Mutating a minibinder against PmgR

Target, PmgR from Enterobacteriaceae: MWPFRRKYHYWLITFVTPTGGIRHVITRYRNKRLTLARILQAAIGEGLDTNCVVLPPSYLGKMTEAQANTEL

Starting minibinder, 85 residues: MSRREEEALEEARVEELATLLDEMEMAKPKDVPRIYRRFKRALARFRALPEPSPAALREVARVSRKMDQLGPYLASGISSLQVLQ

Predicted starting complex, target first:
């Protein structure tokens, strides 16, 4: 089944909200590129203000969803 | 059409949609309308399937949600995110 066996590139994206709150978001993509659009999407998907400061993202590796559920 | 052929067609339709989301996530603002039109056509092809699996329906819903959330921001070229280097 293609969604469960496919490997994705996992990223940790950290947002600092205008009020100083910190949110850690793990997200995944079909290629390794982390574009502004992908970071924006991560913020929107978490219900965050698009006014956030984004700390340098951390690449977590290429893995299946099953591996990610175990290791992250 | 055999069960294997039906599953392969379903997978191909979902793959088309996921690829277009990848393209949108890398698009310049000038390309956004063209990618969105291609997405709508691919979505129509998916919806023409007679009995899509629950997994395919979930994935297409996820992809469609991301397309709808992302499109307005990319089309406008407006973003206030500040990414630290």
């Amino acid at each position: 089944m293609w969604p469960f066996r496919r490997k994705y590139h996992y990223w940790l994206i950290t947002f600092v909200t205008p009020t100083g709150g910190i949110r850690h978001v793990i997200t995944r993509y079909r290629n390794k590129r982390l574009t502004l659009a992908r970071i924006l999407q991560a913020a929107i998907g978490e219900g965050l203000d698009t006014n956030c400061v984004v700390l340098p993202p951390s690449y977590l590796g290429k893995m299946t969803e099953a591996q990610a559920n175990t290791e992250l | 059409m055999s069960r294997r052929e039906e599953e392969a067609l379903e997978e191909a339709r979902v793959e088309e949609l996921a690829t277009l989301l990848d393209e949108m996530e890398m698009a310049k603002p000038k390309d956004v309308p063209r990618i969105y039109r291609r997405f709508k056509r691919a979505l129509a092809r998916f919806r023409a399937l007679p009995e899509p699996s629950p997994a395919a329906l979930r994935e297409v819903a996820r992809v469609s949600r991301k397309m709808d959330q992302l499109g307005p921001y990319l089309a406008s070229g407006i973003s206030s995110l500040q990414v630290l280097q």

The starting binder meets three neighboring parts of the target. Its first helix presents acidic side chains to target Arg30 and Arg38. Its third helix lies against the target helix carrying Ala37, Leu40, Gln41 and Ile44. Its tail forms a short strand that pairs with the target backbone from Thr50 to Val54. All structures here, and all calls on binding, come from computer prediction rather than measurement.

Step 1 makes Lys66Gln in the binder's third helix, and the mutation is predicted to impair binding. Lysine and glutamine both rest against target Gln41. The side chain becomes shorter and loses its charge, but the contacts do not explain the setback. The starting design remains the current lead.

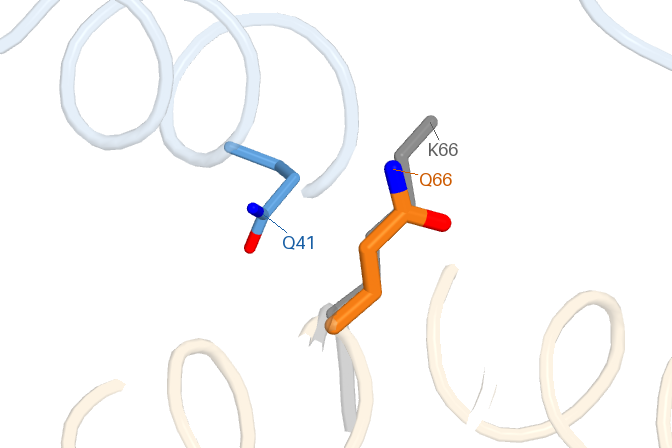
Lys66Gln beside target Gln41, with the old side chain in gray, the new in orange and the target in blue. Each close-up shows one of several predicted models, with close polar atoms joined by dashes; a bond that most other predictions lack is treated as absent in the text.

Step 2 combines Val63Ala and Lys66Gln in the third helix with Leu81Val in the strand, and comes out behind in the prediction. Binder position 63 makes no lasting contact either way. The smaller Val81 still reaches target Leu36, Thr50 and Val54 but gives up Ile39, Leu40 and Cys52. Thinner packing may contribute, although Lys66Gln is already unfavorable alone. The set is dropped.

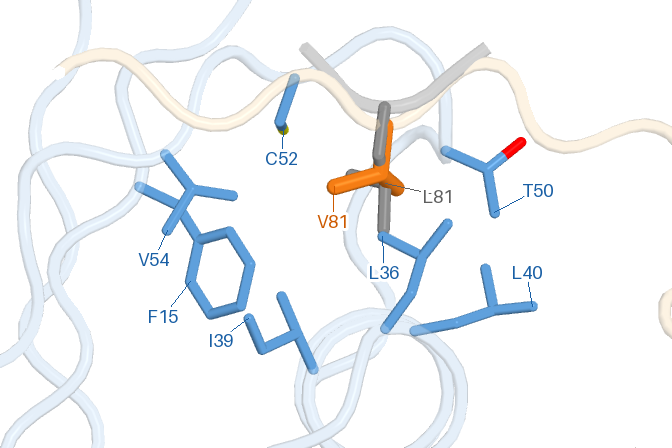
Leu81Val among target Leu36, Ile39, Leu40, Thr50, Cys52 and Val54.

Step 3 takes Leu81Val by itself, which is predicted to be harmless. Leucine fills a largely hydrophobic target pocket, whereas valine holds no consistent contact in this model, and binder Val83 also leaves target Val54. These losses do not account for the level result. The current lead keeps leucine.

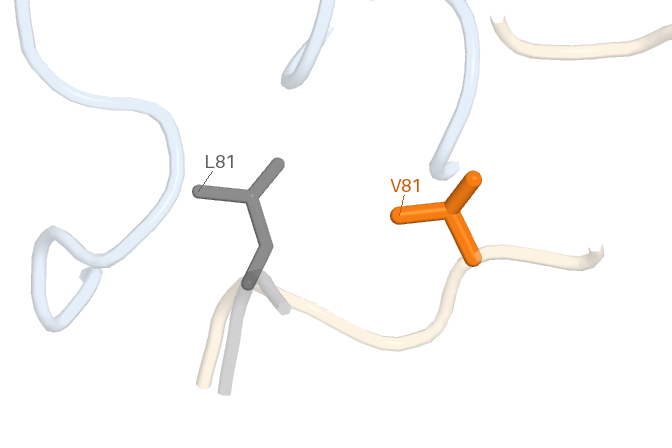
Leu81Val with the old binder overlaid on the new pose, and no target residue near enough to draw.

Step 4 brings Arg38Lys in the binder's second helix together with Ile78Asp and Ser79Phe in the loop before the strand, and is predicted to bind better. Where serine had no regular partner, Phe79 lies on target Leu36 and Leu40. Binder Asp78 only grazes target Thr50, and binder position 38 stays out of the interface. The backbone hydrogen bond to target Thr50 shifts from binder Leu81 to Ser80, and binder Leu70 picks up target Leu40. An aromatic ring covering leucines is a plausible source of the gain, though no mutation is isolated. All three enter the current lead.

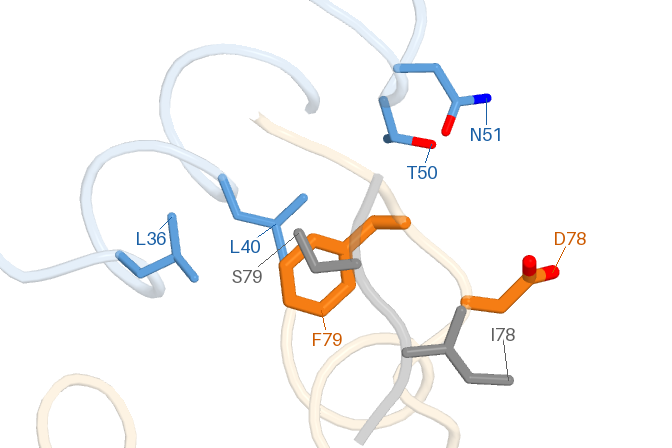
Ser79Phe and Ile78Asp near target Leu36, Leu40, Thr50 and Asn51.

Step 5 introduces Glu25Arg in the first helix with Arg58Lys and Leu70Phe in the third, and is predicted to destabilize the complex severely. The variant cannot be placed reliably, so only the old contacts offer clues. Binder Glu25 forms a salt bridge with target Arg38, which an arginine could turn into repulsion. Binder Leu70 fits against target Ala37, Leu40 and Gln41, where a ring might be crowded, while binder Arg58 has no regular partner. None is kept.

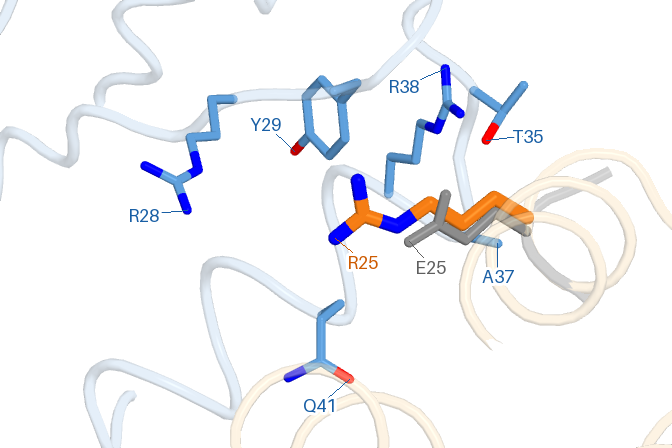
Glu25Arg, overlaid on the earlier design's pose, near target Thr35, Ala37, Arg38 and Gln41.

Step 6 applies Leu81Val to the current lead, and it is predicted to improve binding. Valine retains target Leu36, Ile39, Leu40 and Cys52 while losing Val54, and binder Phe79 lets go of target Leu36. A compact, beta-branched residue suits a strand and may fit better beside the remodeled loop. The same mutation is neutral in step 3, so its value appears to depend on its surroundings. Val81 is carried forward.

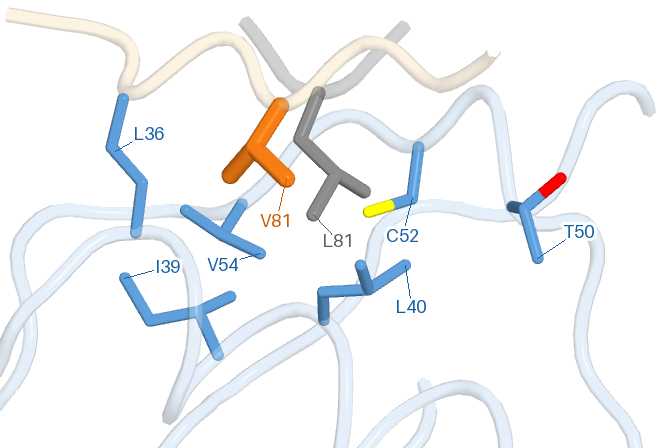
Leu81Val with target Leu36, Ile39, Leu40, Cys52 and Val54.

Step 7, Leu70Ser in the third helix, is predicted to be very harmful. Leucine covers target Ala37 and Leu40; serine abandons both and hydrogen bonds to target Gln41. That glutamine in turn loses its hydrogen bond with binder Gln69 and its packing with binder Lys66. The new polar contact seems a poor exchange for buried hydrophobic surface, and Leu70 stays.

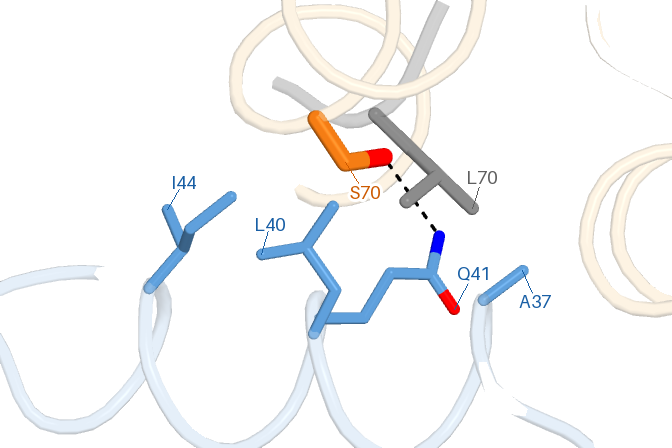
Leu70Ser facing target Ala37, Leu40, Gln41 and Ile44.

Step 8 makes Ala56Ser, earlier in the same helix, with no real change in predicted binding. Alanine does not engage the target, and serine merely brushes target Trp2, consistent with a peripheral position. The mutation is not adopted.

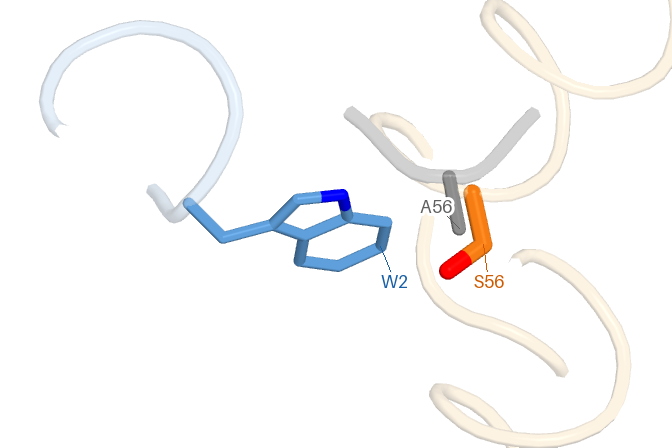
Ala56Ser near target Trp2.

Step 9 restores the starting loop and strand through Asp78Ile, Phe79Ser and Val81Leu, and comes out far behind in the prediction. Phe79 had covered target Leu40 and Thr50, but serine scarcely reaches Leu40, and Ile78 has no lasting partner. The backbone bond to target Thr50 moves back from binder Ser80 to Leu81, and binder Leu70 loses target Leu40. Binder Lys38 is still present, so it seems unable to sustain the earlier gains alone. The current lead stands.

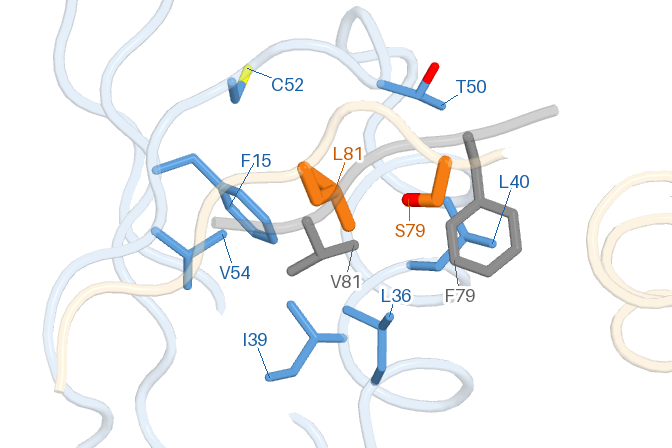
Val81Leu and Phe79Ser with target Leu36, Ile39, Leu40, Thr50 and Cys52.

Step 10 places Gly71Phe in the third helix and is predicted to stabilize the complex. Neither residue makes a persistent target contact. Elsewhere, binder Met26 gains target Asn31, while binder Ala18 and Leu70 lose target Arg30 and Ala37, respectively. These shifts give no clear explanation; replacing a flexible glycine may steady the helix or improve the binder's own packing. Phe71 joins the current lead.

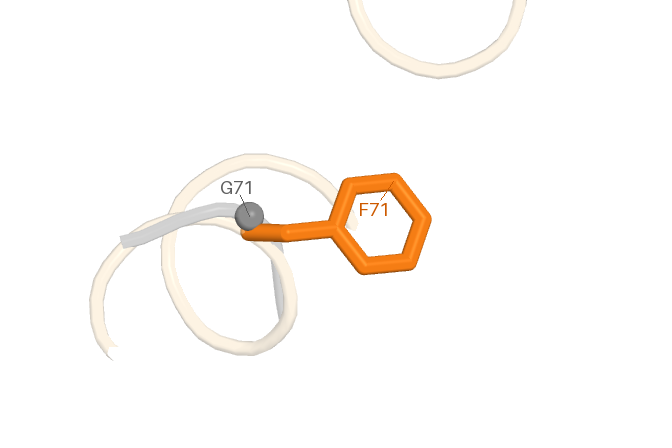
Gly71Phe, with no target residue close enough to show.

Step 11 joins Glu11Met and Glu25Arg in the first helix to Phe79Val in the loop, and is predicted to bind far worse. No trustworthy bound arrangement emerges. In the current lead, Glu11 has no regular partner, Glu25 pairs with target Arg38, and Phe79 covers target Leu40 and Thr50. Glu25Arg is shared with step 5, making charge repulsion a suspect, but losing the ring could also matter. All are discarded.

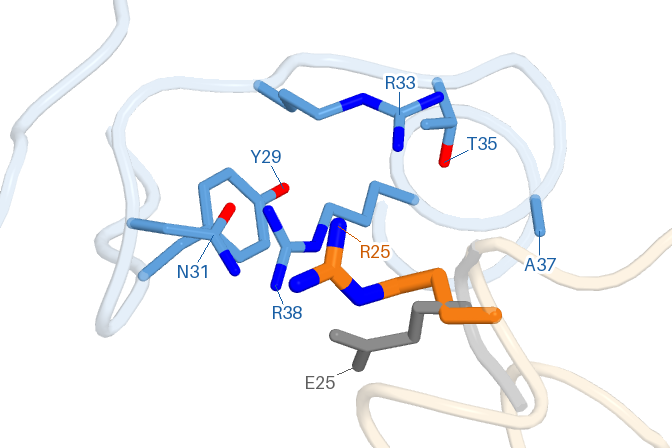
Glu25Arg, superimposed on the earlier design's pose, near target Arg33, Thr35, Ala37 and Arg38.

Step 12 combines Lys40Gln in the second helix with Lys66Gln and Phe79Tyr, and comes out level in the prediction. Binder position 40 stays clear of the interface, Gln66 still meets target Gln41, and Tyr79 preserves the aromatic packing on target Leu40 and Thr50. The contacts do not show why Lys66Gln is tolerated here, unlike in step 1. The current lead is unchanged.

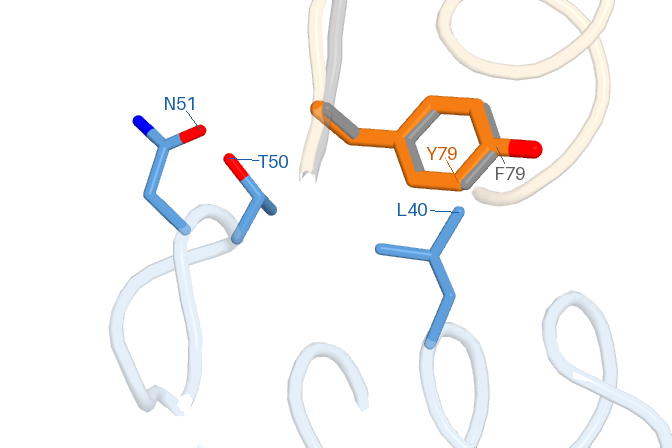
Phe79Tyr beside target Leu40, Thr50 and Asn51.

Step 13, Thr19Asn in the first helix, is predicted to be harmless. Both small polar side chains hydrogen bond to target Arg30, so asparagine appears to do the same job. Threonine is retained.

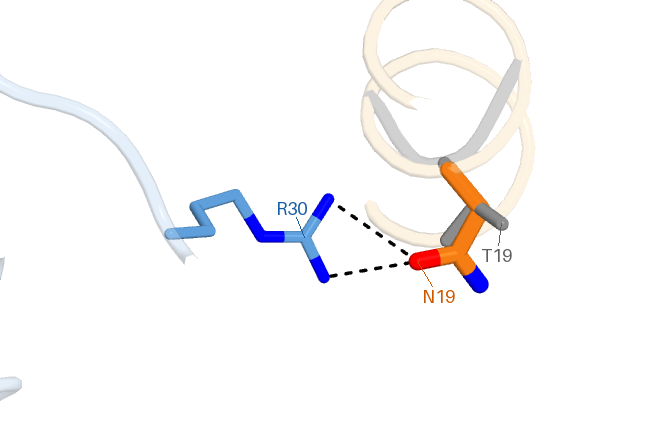
Thr19Asn next to target Arg30.

Step 14 makes Leu74Met in the third helix, leaving predicted binding about the same. Methionine sits on target Ala37 as leucine does, suggesting that either nonpolar chain can cover this small residue. The current lead keeps Leu74.

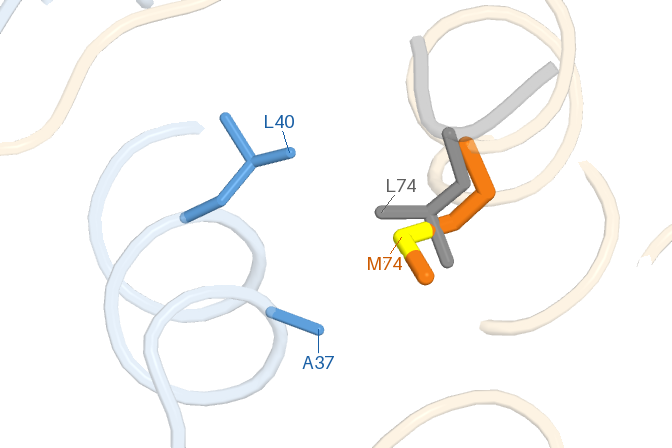
Leu74Met with target Ala37 and Leu40.

Step 15 alters the tail with Phe79Tyr, Ser80Ala and Leu84Ser, and is predicted to bind about equally well. Tyr79 again covers target Leu40 and Thr50. Ala80 keeps the hydrogen bonds to target Thr50, Asn51 and Cys52, which use the binder's backbone and need no hydroxyl. Ser84 loses leucine's packing on target Val53 but holds the backbone bond to target Val54. Intact strand pairing probably explains the tolerance. Nothing is carried forward.

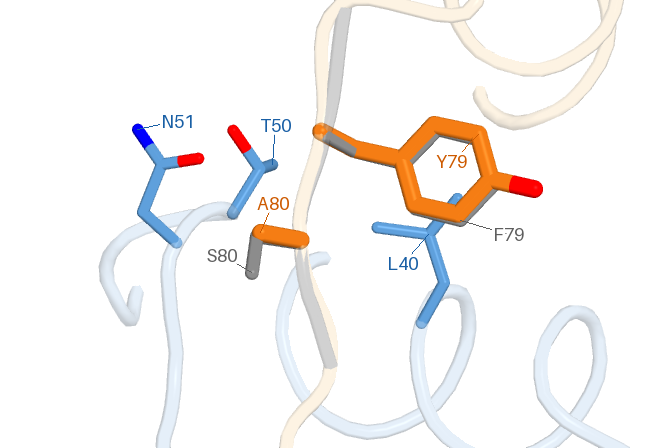
Ser80Ala and Phe79Tyr alongside target Leu40, Thr50 and Asn51.

Step 16 combines Leu74Phe with Gln82Met in the strand and Leu84Tyr just beyond it, and is predicted to impair binding greatly. Phe74 still rests on target Ala37. Met82, however, loses glutamine's backbone bonds to target Cys52 and Val54, and Tyr84 lies against target Val54 and Leu55 without its backbone bond. The strand appears to peel away, though the responsible mutation cannot be singled out. The set is rejected.

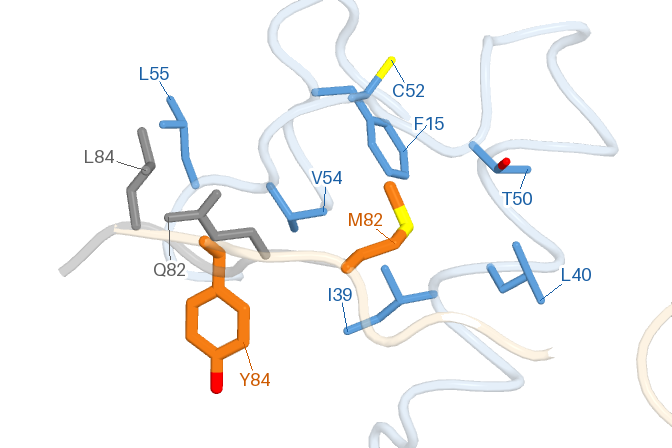
Leu84Tyr and Gln82Met near target Thr50, Cys52, Val54 and Leu55.

Step 17 makes Asp22Glu and Met26Gln in the first helix and Tyr73Gln in the third, a combination predicted to be harmful. Asp22 forms salt bridges with target Arg30 and Arg38, but the longer glutamate keeps only Arg30. Gln26 trades packing on target Asn31 and Arg33 for a hydrogen bond to the latter. Gln73 keeps target Leu40 and Thr50 but loses Ile44. Any of these losses could contribute, and the current lead stays.

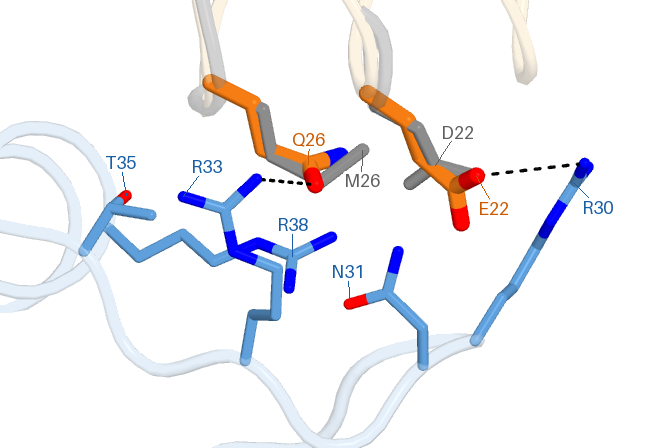
Met26Gln and Asp22Glu among target Arg30, Asn31, Arg33 and Arg38.

Step 18 introduces Thr19Gln, Ser80Thr and Leu84Tyr, with little effect on predicted binding. Gln19 loses the hydrogen bond to target Arg30, while Thr80 keeps its backbone pairing and adds a hydrogen bond to target Asn51. Tyr84 moves its packing from target Val53 to Leu55 and this time stays bonded to target Val54, so tyrosine here need not disrupt the strand. These mutations are not taken up.

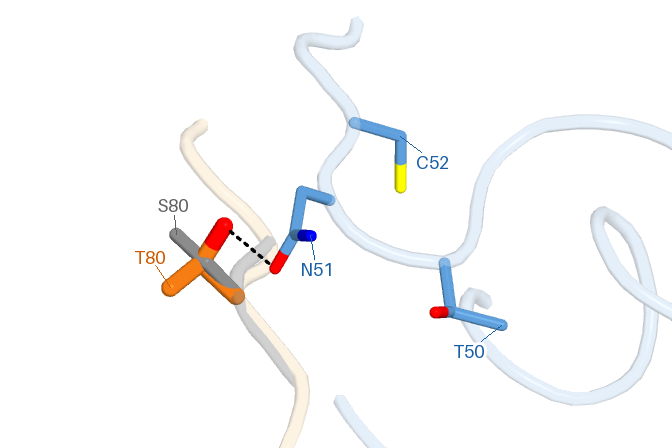
Ser80Thr against target Thr50, Asn51 and Cys52.

Step 19, Met24Val in the first helix, is predicted to be neutral. Methionine only skims target Ala37 and valine makes no sustained contact, so there is probably little to lose. Met24 remains.

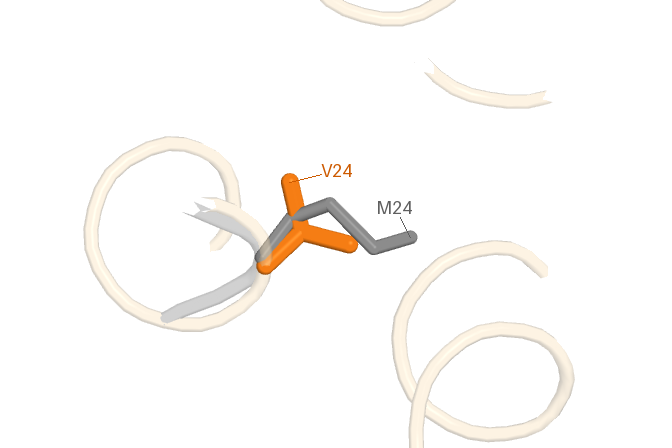
Met24Val, with no target residue within drawing range.

The best design overall is the lead from step 10, carrying Arg38Lys, Gly71Phe, Ile78Asp, Ser79Phe and Leu81Val. It is predicted to bind far better than the start, and its interface is modelled with confidence.

Final sequence: MSRREEEALEEARVEELATLLDEMEMAKPKDVPRIYRKFKRALARFRALPEPSPAALREVARVSRKMDQLFPYLASGDFSVQVLQ

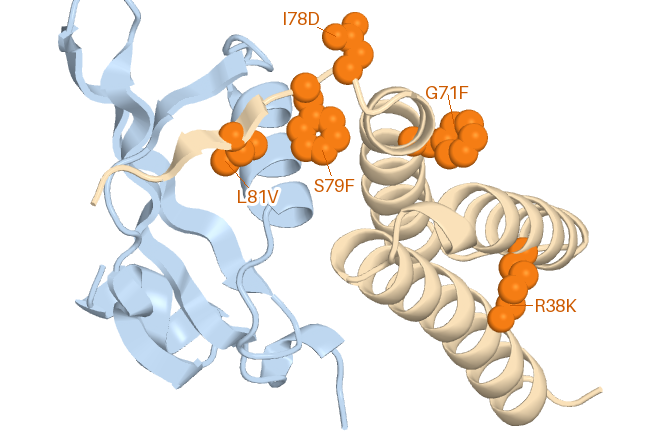
The whole final complex, with the target pale blue, the binder pale orange and side chains that differ from the start as orange spheres.

Against PmgR, the predictions favor a binder strand whose positions 80, 82 and 84 pair with the target backbone from Thr50 to Val54. Side chains at 80 and 84 can vary while that pairing survives. They also favor an aromatic residue, phenylalanine or tyrosine, at binder position 79 over target Leu40, and, with the Asp78 and Phe79 loop in place, valine at 81 against target Leu36, Ile39 and Cys52.

On the binder's third helix, the favored pattern is leucine at 70, tyrosine at 73 and leucine or methionine at 74 covering the target helix, with Gln69 bonded to target Gln41 and Phe71 apparently helping indirectly. On the first helix, it is acidic Glu15, Asp22 and Glu25 facing target Arg30 and Arg38. The predictions argue against a small polar residue at binder position 70 and, on evidence from combined mutations only, against a positive charge at 25, loss of the ring at 79 and changes that unpair the strand.